The target was a CarD family transcriptional regulator, or possibly one domain of it, and the binder was a 70-residue minibinder.

Target sequence: MYTVGDKVVYPMHGAGVIEKIEEKKILGETRKYYILKLPCGDMKVMIPVENSNDVGVREIISEEELKGVLSALKDDSSQMPSNWNRRYRENMEKLKTGDVMEVAEVVRNLVRMDRQKKLSTGEKKMLTNAKQILLSEIILVRDIGQNEANDIIDRAI

Starting binder: SSSEEIDEAIEELERAIENGSPAELIEQLLELLVALERKGPPFFVVVESKNPKIMKEHARDVVEEVREAQ

Folding the sequences together gives this model.
Amino acid sequence: MYTVGDKVVYPMHGAGVIEKIEEKKILGETRKYYILKLPCGDMKVMIPVENSNDVGVREIISEEELKGVLSALKDDSSQMPSNWNRRYRENMEKLKTGDVMEVAEVVRNLVRMDRQKKLSTGEKKMLTNAKQILLSEIILVRDIGQNEANDIIDRAI
Amino acid sequence: SSSEEIDEAIEELERAIENGSPAELIEQLLELLVALERKGPPFFVVVESKNPKIMKEHARDVVEEVREAQ
Repeated sequence: MYTVGDKVVYPMHGAGVIEKIEEKKILGETRKYYILKLPCGDMKVMIPVENSNDVGVREIISEEELKGVLSALKDDSSQMPSNWNRRYRENMEKLKTGDVMEVAEVVRNLVRMDRQKKLSTGEKKMLTNAKQILLSEIILVRDIGQNEANDIIDRAI
Repeated sequence: SSSEEIDEAIEELERAIENGSPAELIEQLLELLVALERKGPPFFVVVESKNPKIMKEHARDVVEEVREAQ
């Protein structure tokens, strides 16, 4: 159970702050939703309170854990399939876990492939999304701006 | 019957994608989410934005995911 002001991560969308808990009547049934305010843009995510653990919501990582994530960004790229379809599916599965180390691995590998101009259009979109996910968590862990967080990611890879 | 409810919810959502406001899209997405609960834990959440482009893209992604899961 989270409360207003808690900093949490939702898989595929990133980290945000619980702005409020709302009740909505949907098809005659009253349900509660966390309203998660994302740090960049004018976007919020509605998360069902009753089954938030089932959808993979977690608290943001610690500063110590973030240092480990940034270290992983410096590591050599891991092996990826040469086949575009298999590579896309494997990276998508990693992003869906919501595990920050999995997200970091995807960002690292795809940035380095992008530098070699080897990404498909779909993979460029995936990289943009994956980078936003990682960016949002860094912003909230360190309480910094988007530009500073982006510099941290770029310098670590 | 539950499959019919999901199909009807998808049709309403697709109609809202073409002609609906962000608020109508949010409502239709929440109705689809509720319809899917009877089959198990939901595998998506509803994005809330006042930007129609963001809402339409999100709704299209949800339709694709639900159809692939069917």

The target's site lay mainly on strands and their loops. In the starting model, the binder's strand paired with the target's through backbone hydrogen bonds, binder V46 to target M46 and binder E48 to target K44. Alongside it, the binder's second helix covered a largely nonpolar patch including target I26, L27, Y33 and M46.

Every structure here, and every gain, loss or lack of change, was estimated by computation rather than measured. Each step altered the incumbent, the best design up to that point, and was compared with it. All substitutions were in the binder.

## Step 1: V46W

V46W was predicted to be severely damaging. The valine had sat in the binder's strand, hydrogen-bonded through its backbone to target M46 and resting against that side chain. With tryptophan, no reliable binding arrangement emerged. Valine is compact and favors strands, and a large indole ring may not have fitted where the strands met. The starting design remained the incumbent.

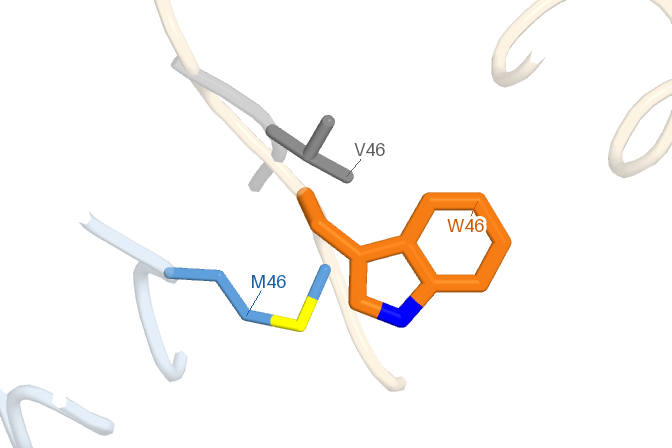
V46W is shown beside target M46, with the old side chain in gray, the new one in orange and target residues in blue. Only one of the repeated predictions is pictured each time, with dashes for its possible hydrogen bonds; the text counts only contacts that most of the models share.

## Step 2: L30P, F43L, V46F

The modelled interface deteriorated sharply with L30P, F43L and V46F, and the set was dropped. Binder L30, in the second helix, had nestled among target K24, I26, Y33 and M46, whereas the loop residue F43 had no consistent target contact. The variant could not be placed with certainty. Proline disrupts helices and phenylalanine might crowd the strand pairing, but this step could not apportion the blame.

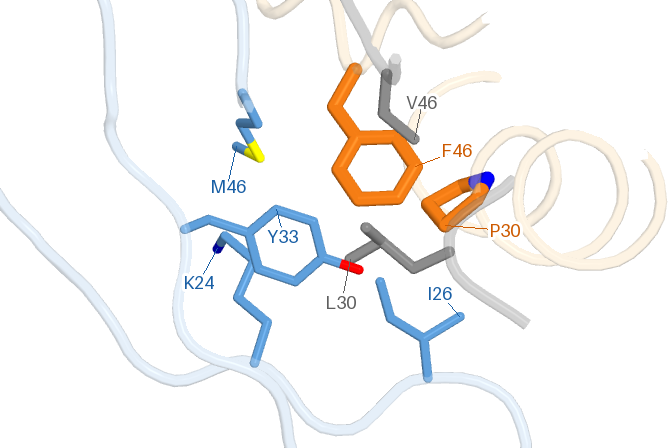
V46F and L30P are shown with target K24, I26, Y33 and M46.

## Step 3: E37K

With E37K, the design was expected to be a much weaker binder. The glutamate, on the second helix, had formed a salt bridge with target R31, and the lysine variant had no dependable docking position. Reversing the charge probably turned attraction to the arginine into repulsion. The incumbent kept its glutamate.

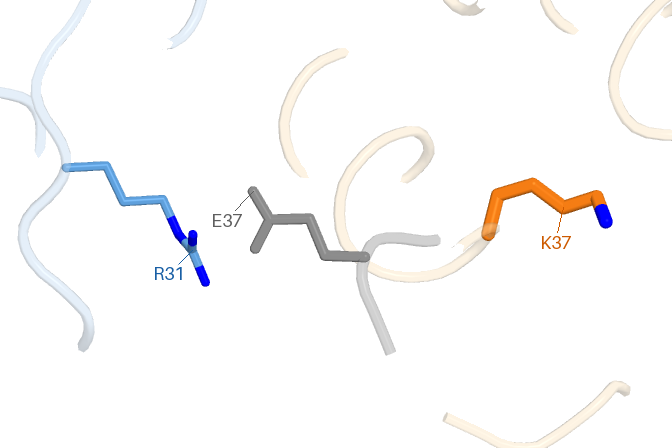
E37K is shown near target R31, with the variant laid onto the earlier design's pose.

## Step 4: V47T

V47T was predicted to be damaging and was not kept. This strand valine had lain against target M43, and with threonine the binder's placement became uncertain. The two side chains have nearly the same shape, but threonine trades a methyl group for a hydroxyl, which suggests that nonpolar character mattered beside the methionine.

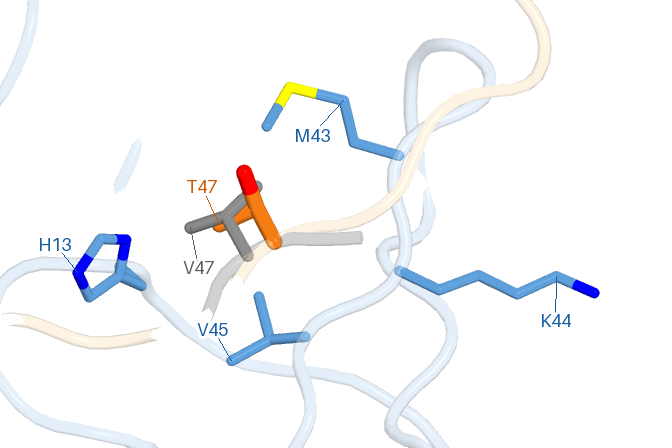
V47T is shown among target H13, M43, K44 and V45.

## Step 5: V46F

V46F alone made the modelled interface deteriorate greatly. As with tryptophan, the valine's pairing with target M46 gave way to a model with no trustworthy arrangement. Both aromatic residues were probably too bulky here. This substitution could have sufficed for the loss in step 2, though that did not clear its companions. The valine stayed.

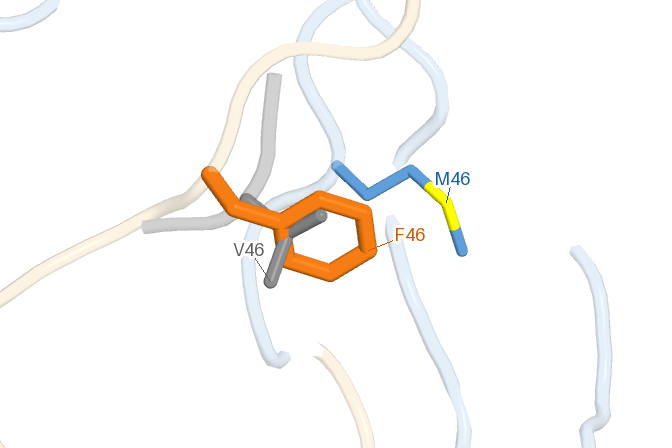
V46F is shown next to target M46.

## Step 6: E12D, V45A, E64A

Together, E12D, V45A and E64A were predicted to be tolerated, leaving the incumbent in place. Positions 12 and 64, on the first and third helices, had no lasting target contact before or after. Binder V45, in the loop leading into the strand, had touched target Y10, H13 and V45, and alanine still reached Y10 and H13. Binder E48 also came near the like-charged target E22. A neutral total did not show that each substitution was harmless.

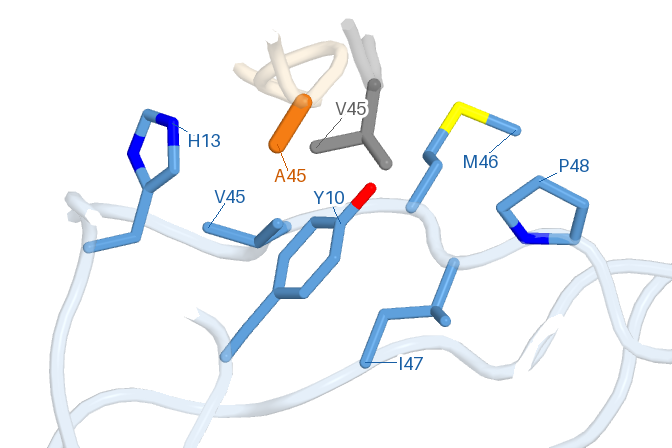
V45A is shown with target Y10, H13, V45, M46, I47 and P48.

## Step 7: V34D, P41R, P42M

The variant carrying V34D, P41R and P42M was expected to be a far weaker binder and was set aside. Binder V34, on the second helix, had met target I26, L27 and R31, while the loop prolines P41 and P42 had touched target D54 and V55, respectively. No credible complex emerged afterward. A charge on the nonpolar patch, a loop loosened by losing its prolines, or both could have been responsible.

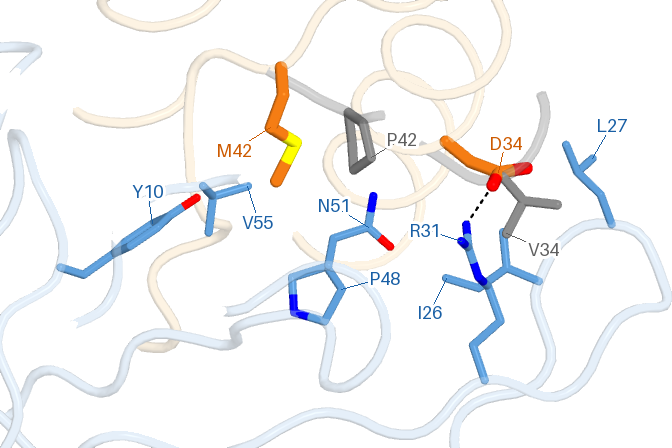
V34D and P42M are shown with target Y10, I26, L27, R31, P48, N51 and V55.

## Step 8: V34D

On its own, V34D was predicted to be damaging. The aspartate formed a salt bridge with target R31 but gave up the valine's contacts with target I26 and L27. The binder shifted, its E37 lost the bridge to R31, and its E48 approached target E22. The new ion pair thus merely replaced an old one, apparently at the cost of hydrophobic contact. The incumbent stood.

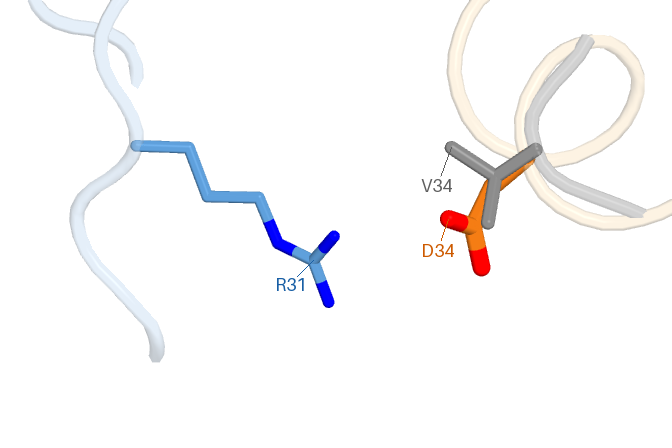
V34D is shown with target R31, with the old binder laid onto the new pose.

## Step 9: I26F, L33P, V46W

Combining I26F, L33P and V46W caused a steep deterioration of the modelled interface. On the second helix, binder I26 had only grazed target M46, and binder L33 had brushed target Y33 and P48. The variant had no reliable placement and was discarded. Proline may have distorted the helix, but V46W had already been severely damaging alone, so little could be learned about the other two.

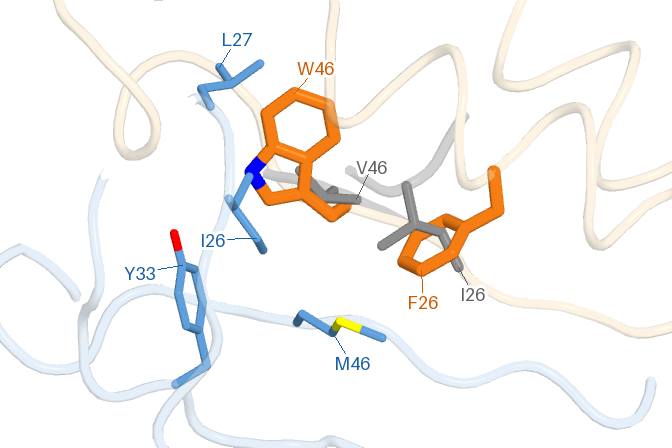
V46W and I26F are shown with target I26, L27, Y33 and M46.

## Step 10: L30M, V34D, V46I

L30M, V34D and V46I were jointly predicted to be highly damaging and were not retained. They altered both the helix face over target I26 and the strand residue against target M46, and the model no longer settled on a convincing complex. The loss exceeded that from V34D alone, hinting that L30M or V46I added to it, although both preserved nonpolar character.

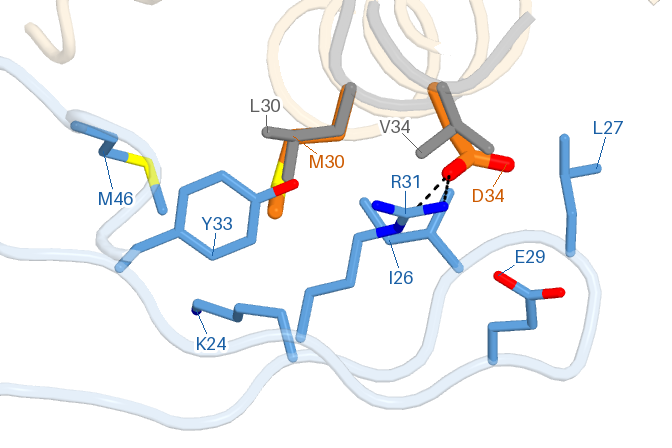
L30M and V34D are shown with target K24, I26, L27, E29, R31, Y33 and M46.

## Step 11: L36A, E37M, V45G

A much weaker binder was expected from L36A, E37M and V45G, so the incumbent held. Binder L36 had no regular target contact, E37 had bridged to target R31, and binder V45 had sat against target Y10, H13 and V45. The variant's position was uncertain. Glycine removes the side chain and frees the backbone, and L36 might have supported the binder's own fold, but no single cause was isolated.

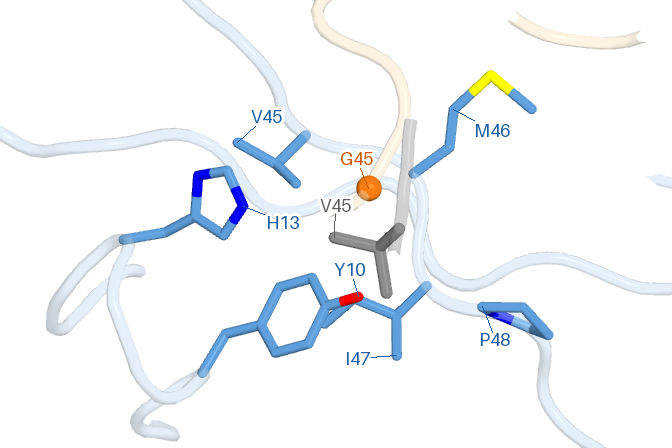
V45G is shown with target Y10, H13, V45, M46, I47 and P48.

## Step 12: A35L

The modelled interface improved with A35L. The alanine, on the second helix, had made no sustained contact, whereas leucine reached target L27. Binder R38 also gained a salt bridge with target E29, while binder P41 lost contact with target D54 and binder E48 no longer lay against target K44. Extending the hydrophobic face toward a loop leucine plausibly outweighed those losses. This variant became the incumbent.

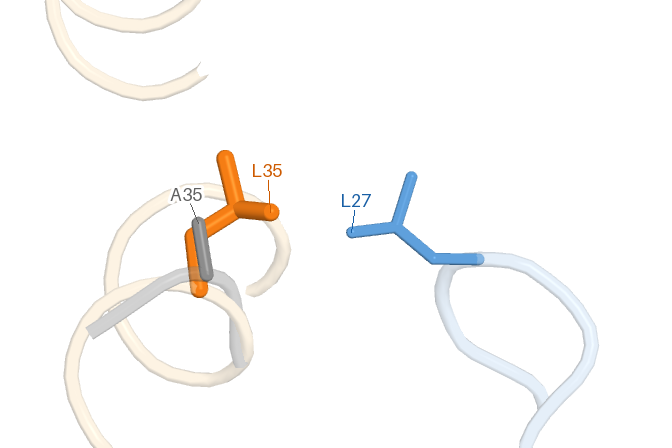
A35L is shown beside target L27.

## Step 13: E57V

E57V left the modelled interface essentially unchanged and was not adopted. The glutamate, on the third helix, had formed a salt bridge with target K125, while valine made no persistent contact. That ion pair lay outside the main site and seemed to contribute little, as is common when water competes for exposed charges.

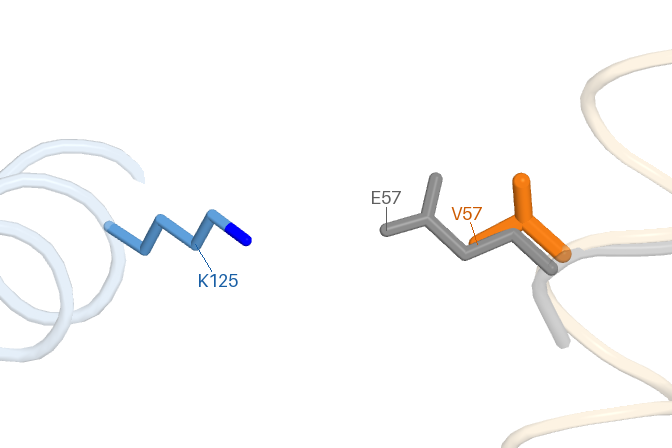
E57V is shown with target K125.

## Step 14: H58E

H58E was predicted to be tolerated, without any clear advantage. The third-helix histidine had lacked a stable target contact, and glutamate formed a hydrogen bond with target H13. Binder P41 regained target D54, and binder V47 touched target H13. These additions did not explain the flat result, although stripping water from a carboxylate can offset a new hydrogen bond. The incumbent was unchanged.

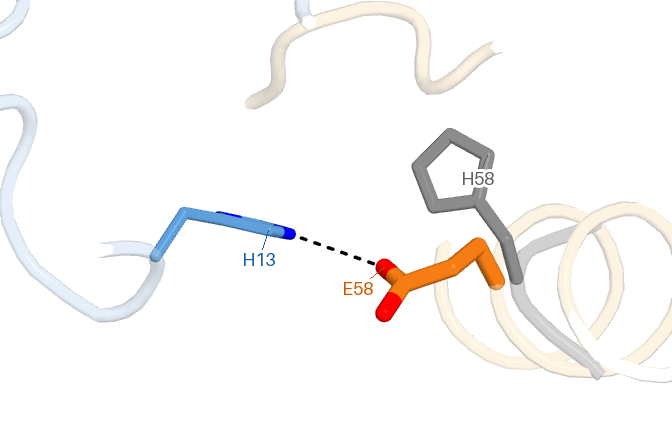
H58E is shown beside target H13.

## Step 15: S49T

With S49T, the design was expected to be about as strong a binder as before. Both serine and threonine at this strand position hydrogen-bonded to the backbone of target D42, and threonine also touched target M43. Keeping the hydroxyl probably preserved what mattered, with the extra methyl adding little. It was not carried forward from this step.

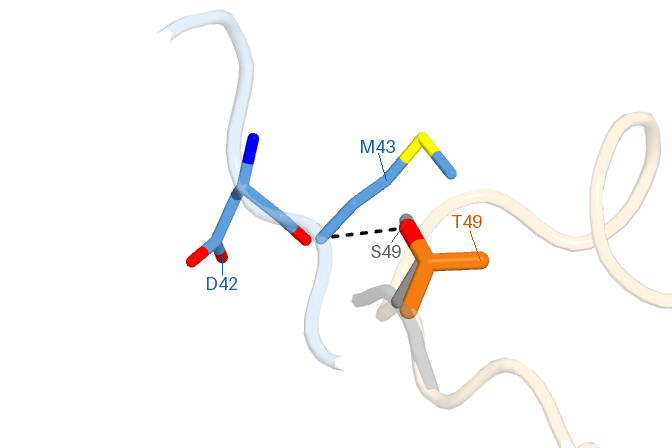
S49T is shown with target D42 and M43.

## Step 16: E37M, S49T, I54R

The combination of E37M, S49T and I54R was predicted to be advantageous and became the incumbent. Methionine exchanged the salt bridge to target R31 for close contact with R31 and target P48. Threonine kept the bond to the backbone of target D42, and the third-helix arginine only skimmed target M43, which isoleucine had rested against. Binder E48 gained contact with target M46, while binder V34 lost target R31.

Methionine suits a proline ring and the aliphatic stem of an arginine, making E37M a plausible contributor. However, S49T alone had been neutral and neither partner was tested singly, so the credit belonged to the set.

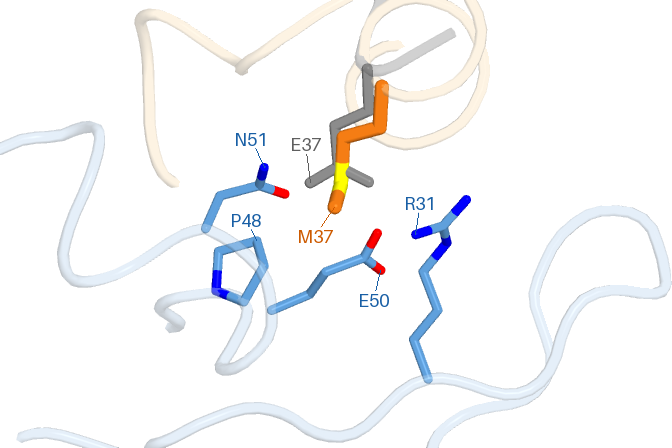
E37M is shown with target R31, P48, E50 and N51.

## Step 17: V45A

The modelled interface deteriorated when V45A was introduced alone. The incumbent's valine had touched target Y10, H13, V45 and I47, and alanine retained only Y10, probably leaving this hollow underfilled. In step 6, with other companions and an earlier incumbent, alanine had also kept target H13 and the set was tolerated. Its cost therefore seemed to depend on context. The valine was retained.

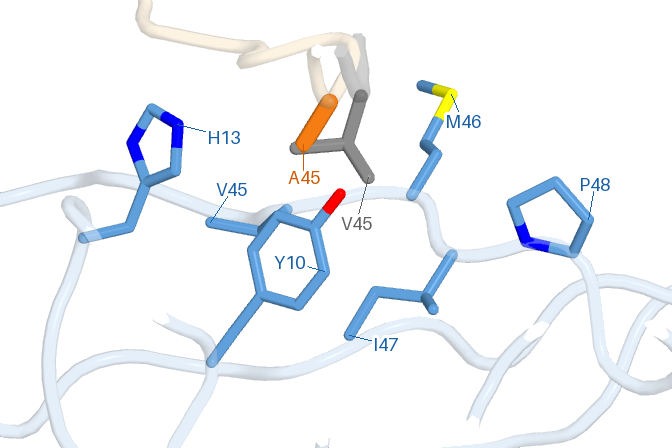
V45A is shown among target Y10, H13, V45, M46, I47 and P48.

## Step 18: E31D, L35Q, E48D

E31D, L35Q and E48D together were predicted to be severely damaging and were rejected. On the helix, binder E31 had lain against target I26 and L27, and L35 against L27. On the strand, binder E48 had paired with target K44 and touched target M46. No dependable arrangement remained. Aspartate keeps glutamate's charge but is shorter and less suited to helices and strands, while glutamine is more polar than leucine. Any of these might have contributed.

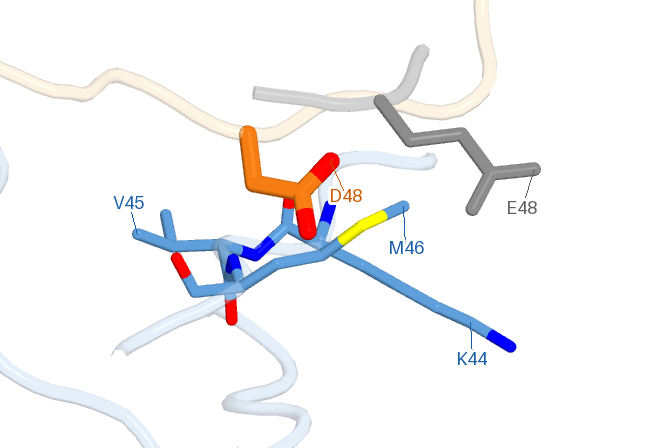
E48D is shown with target K44, V45 and M46, with the variant laid onto the earlier design's pose.

## Step 19: K50S

K50S was expected to give a far weaker binder. The lysine, in the loop after the strand, had lain against target D42 and formed a salt bridge with it. With serine, the binder could not be positioned reliably. Short and uncharged, serine probably could not replace an interaction that secured this end of the strand pairing. The lysine stayed.

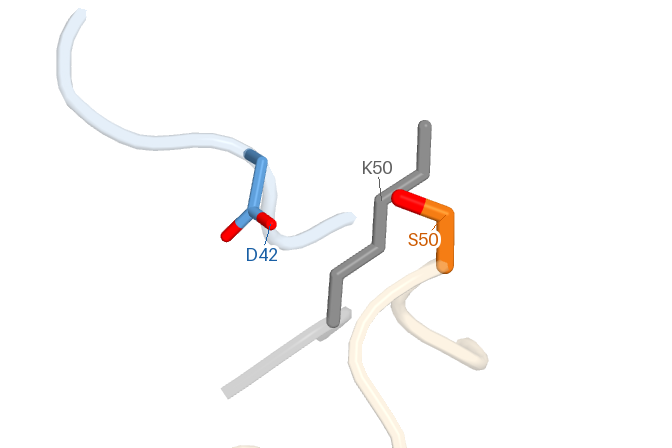
K50S is shown beside target D42.

## The resulting design

The best design overall came from step 16 and carried A35L, E37M, S49T and I54R. Its modelled interface was confidently placed and greatly improved over the start.

Final binder: SSSEEIDEAIEELERAIENGSPAELIEQLLELLVLLMRKGPPFFVVVETKNPKRMKEHARDVVEEVREAQ

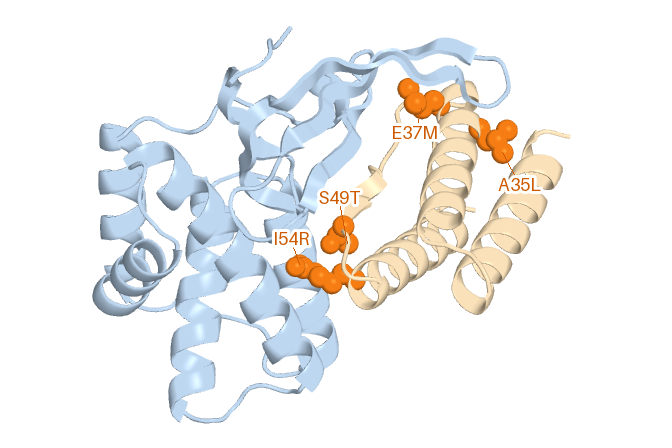
The whole final complex is shown with the target in pale blue, the binder in pale orange and the side chains that differ from the start as orange spheres.

## What this target wants from a binder

The predictions favored a strand paired with target K44 and M46 through the backbone of binder positions 48 and 46. They preferred compact, nonpolar valines at binder positions 45, 46 and 47. Just beyond, serine or threonine at 49 bonded to the backbone of target D42, and lysine at 50 met its charge.

They also favored a broad hydrophobic helix face over target I26, L27, Y33 and M46, built from binder L30, V34 and L35. At its edges, binder R38 paired with target E29, and methionine at 37 lay against target R31 and P48, although its benefit was seen only in combination. Polar contacts from binder positions 57 and 58 made little difference.

The changes to avoid, on these predictions, were aromatic bulk at 46, a positive charge at 37, aspartate at 34, threonine at 47, serine at 50 and, in the later design, a smaller side chain at 45. Prolines in the second helix were also suspect, though they were never tested alone.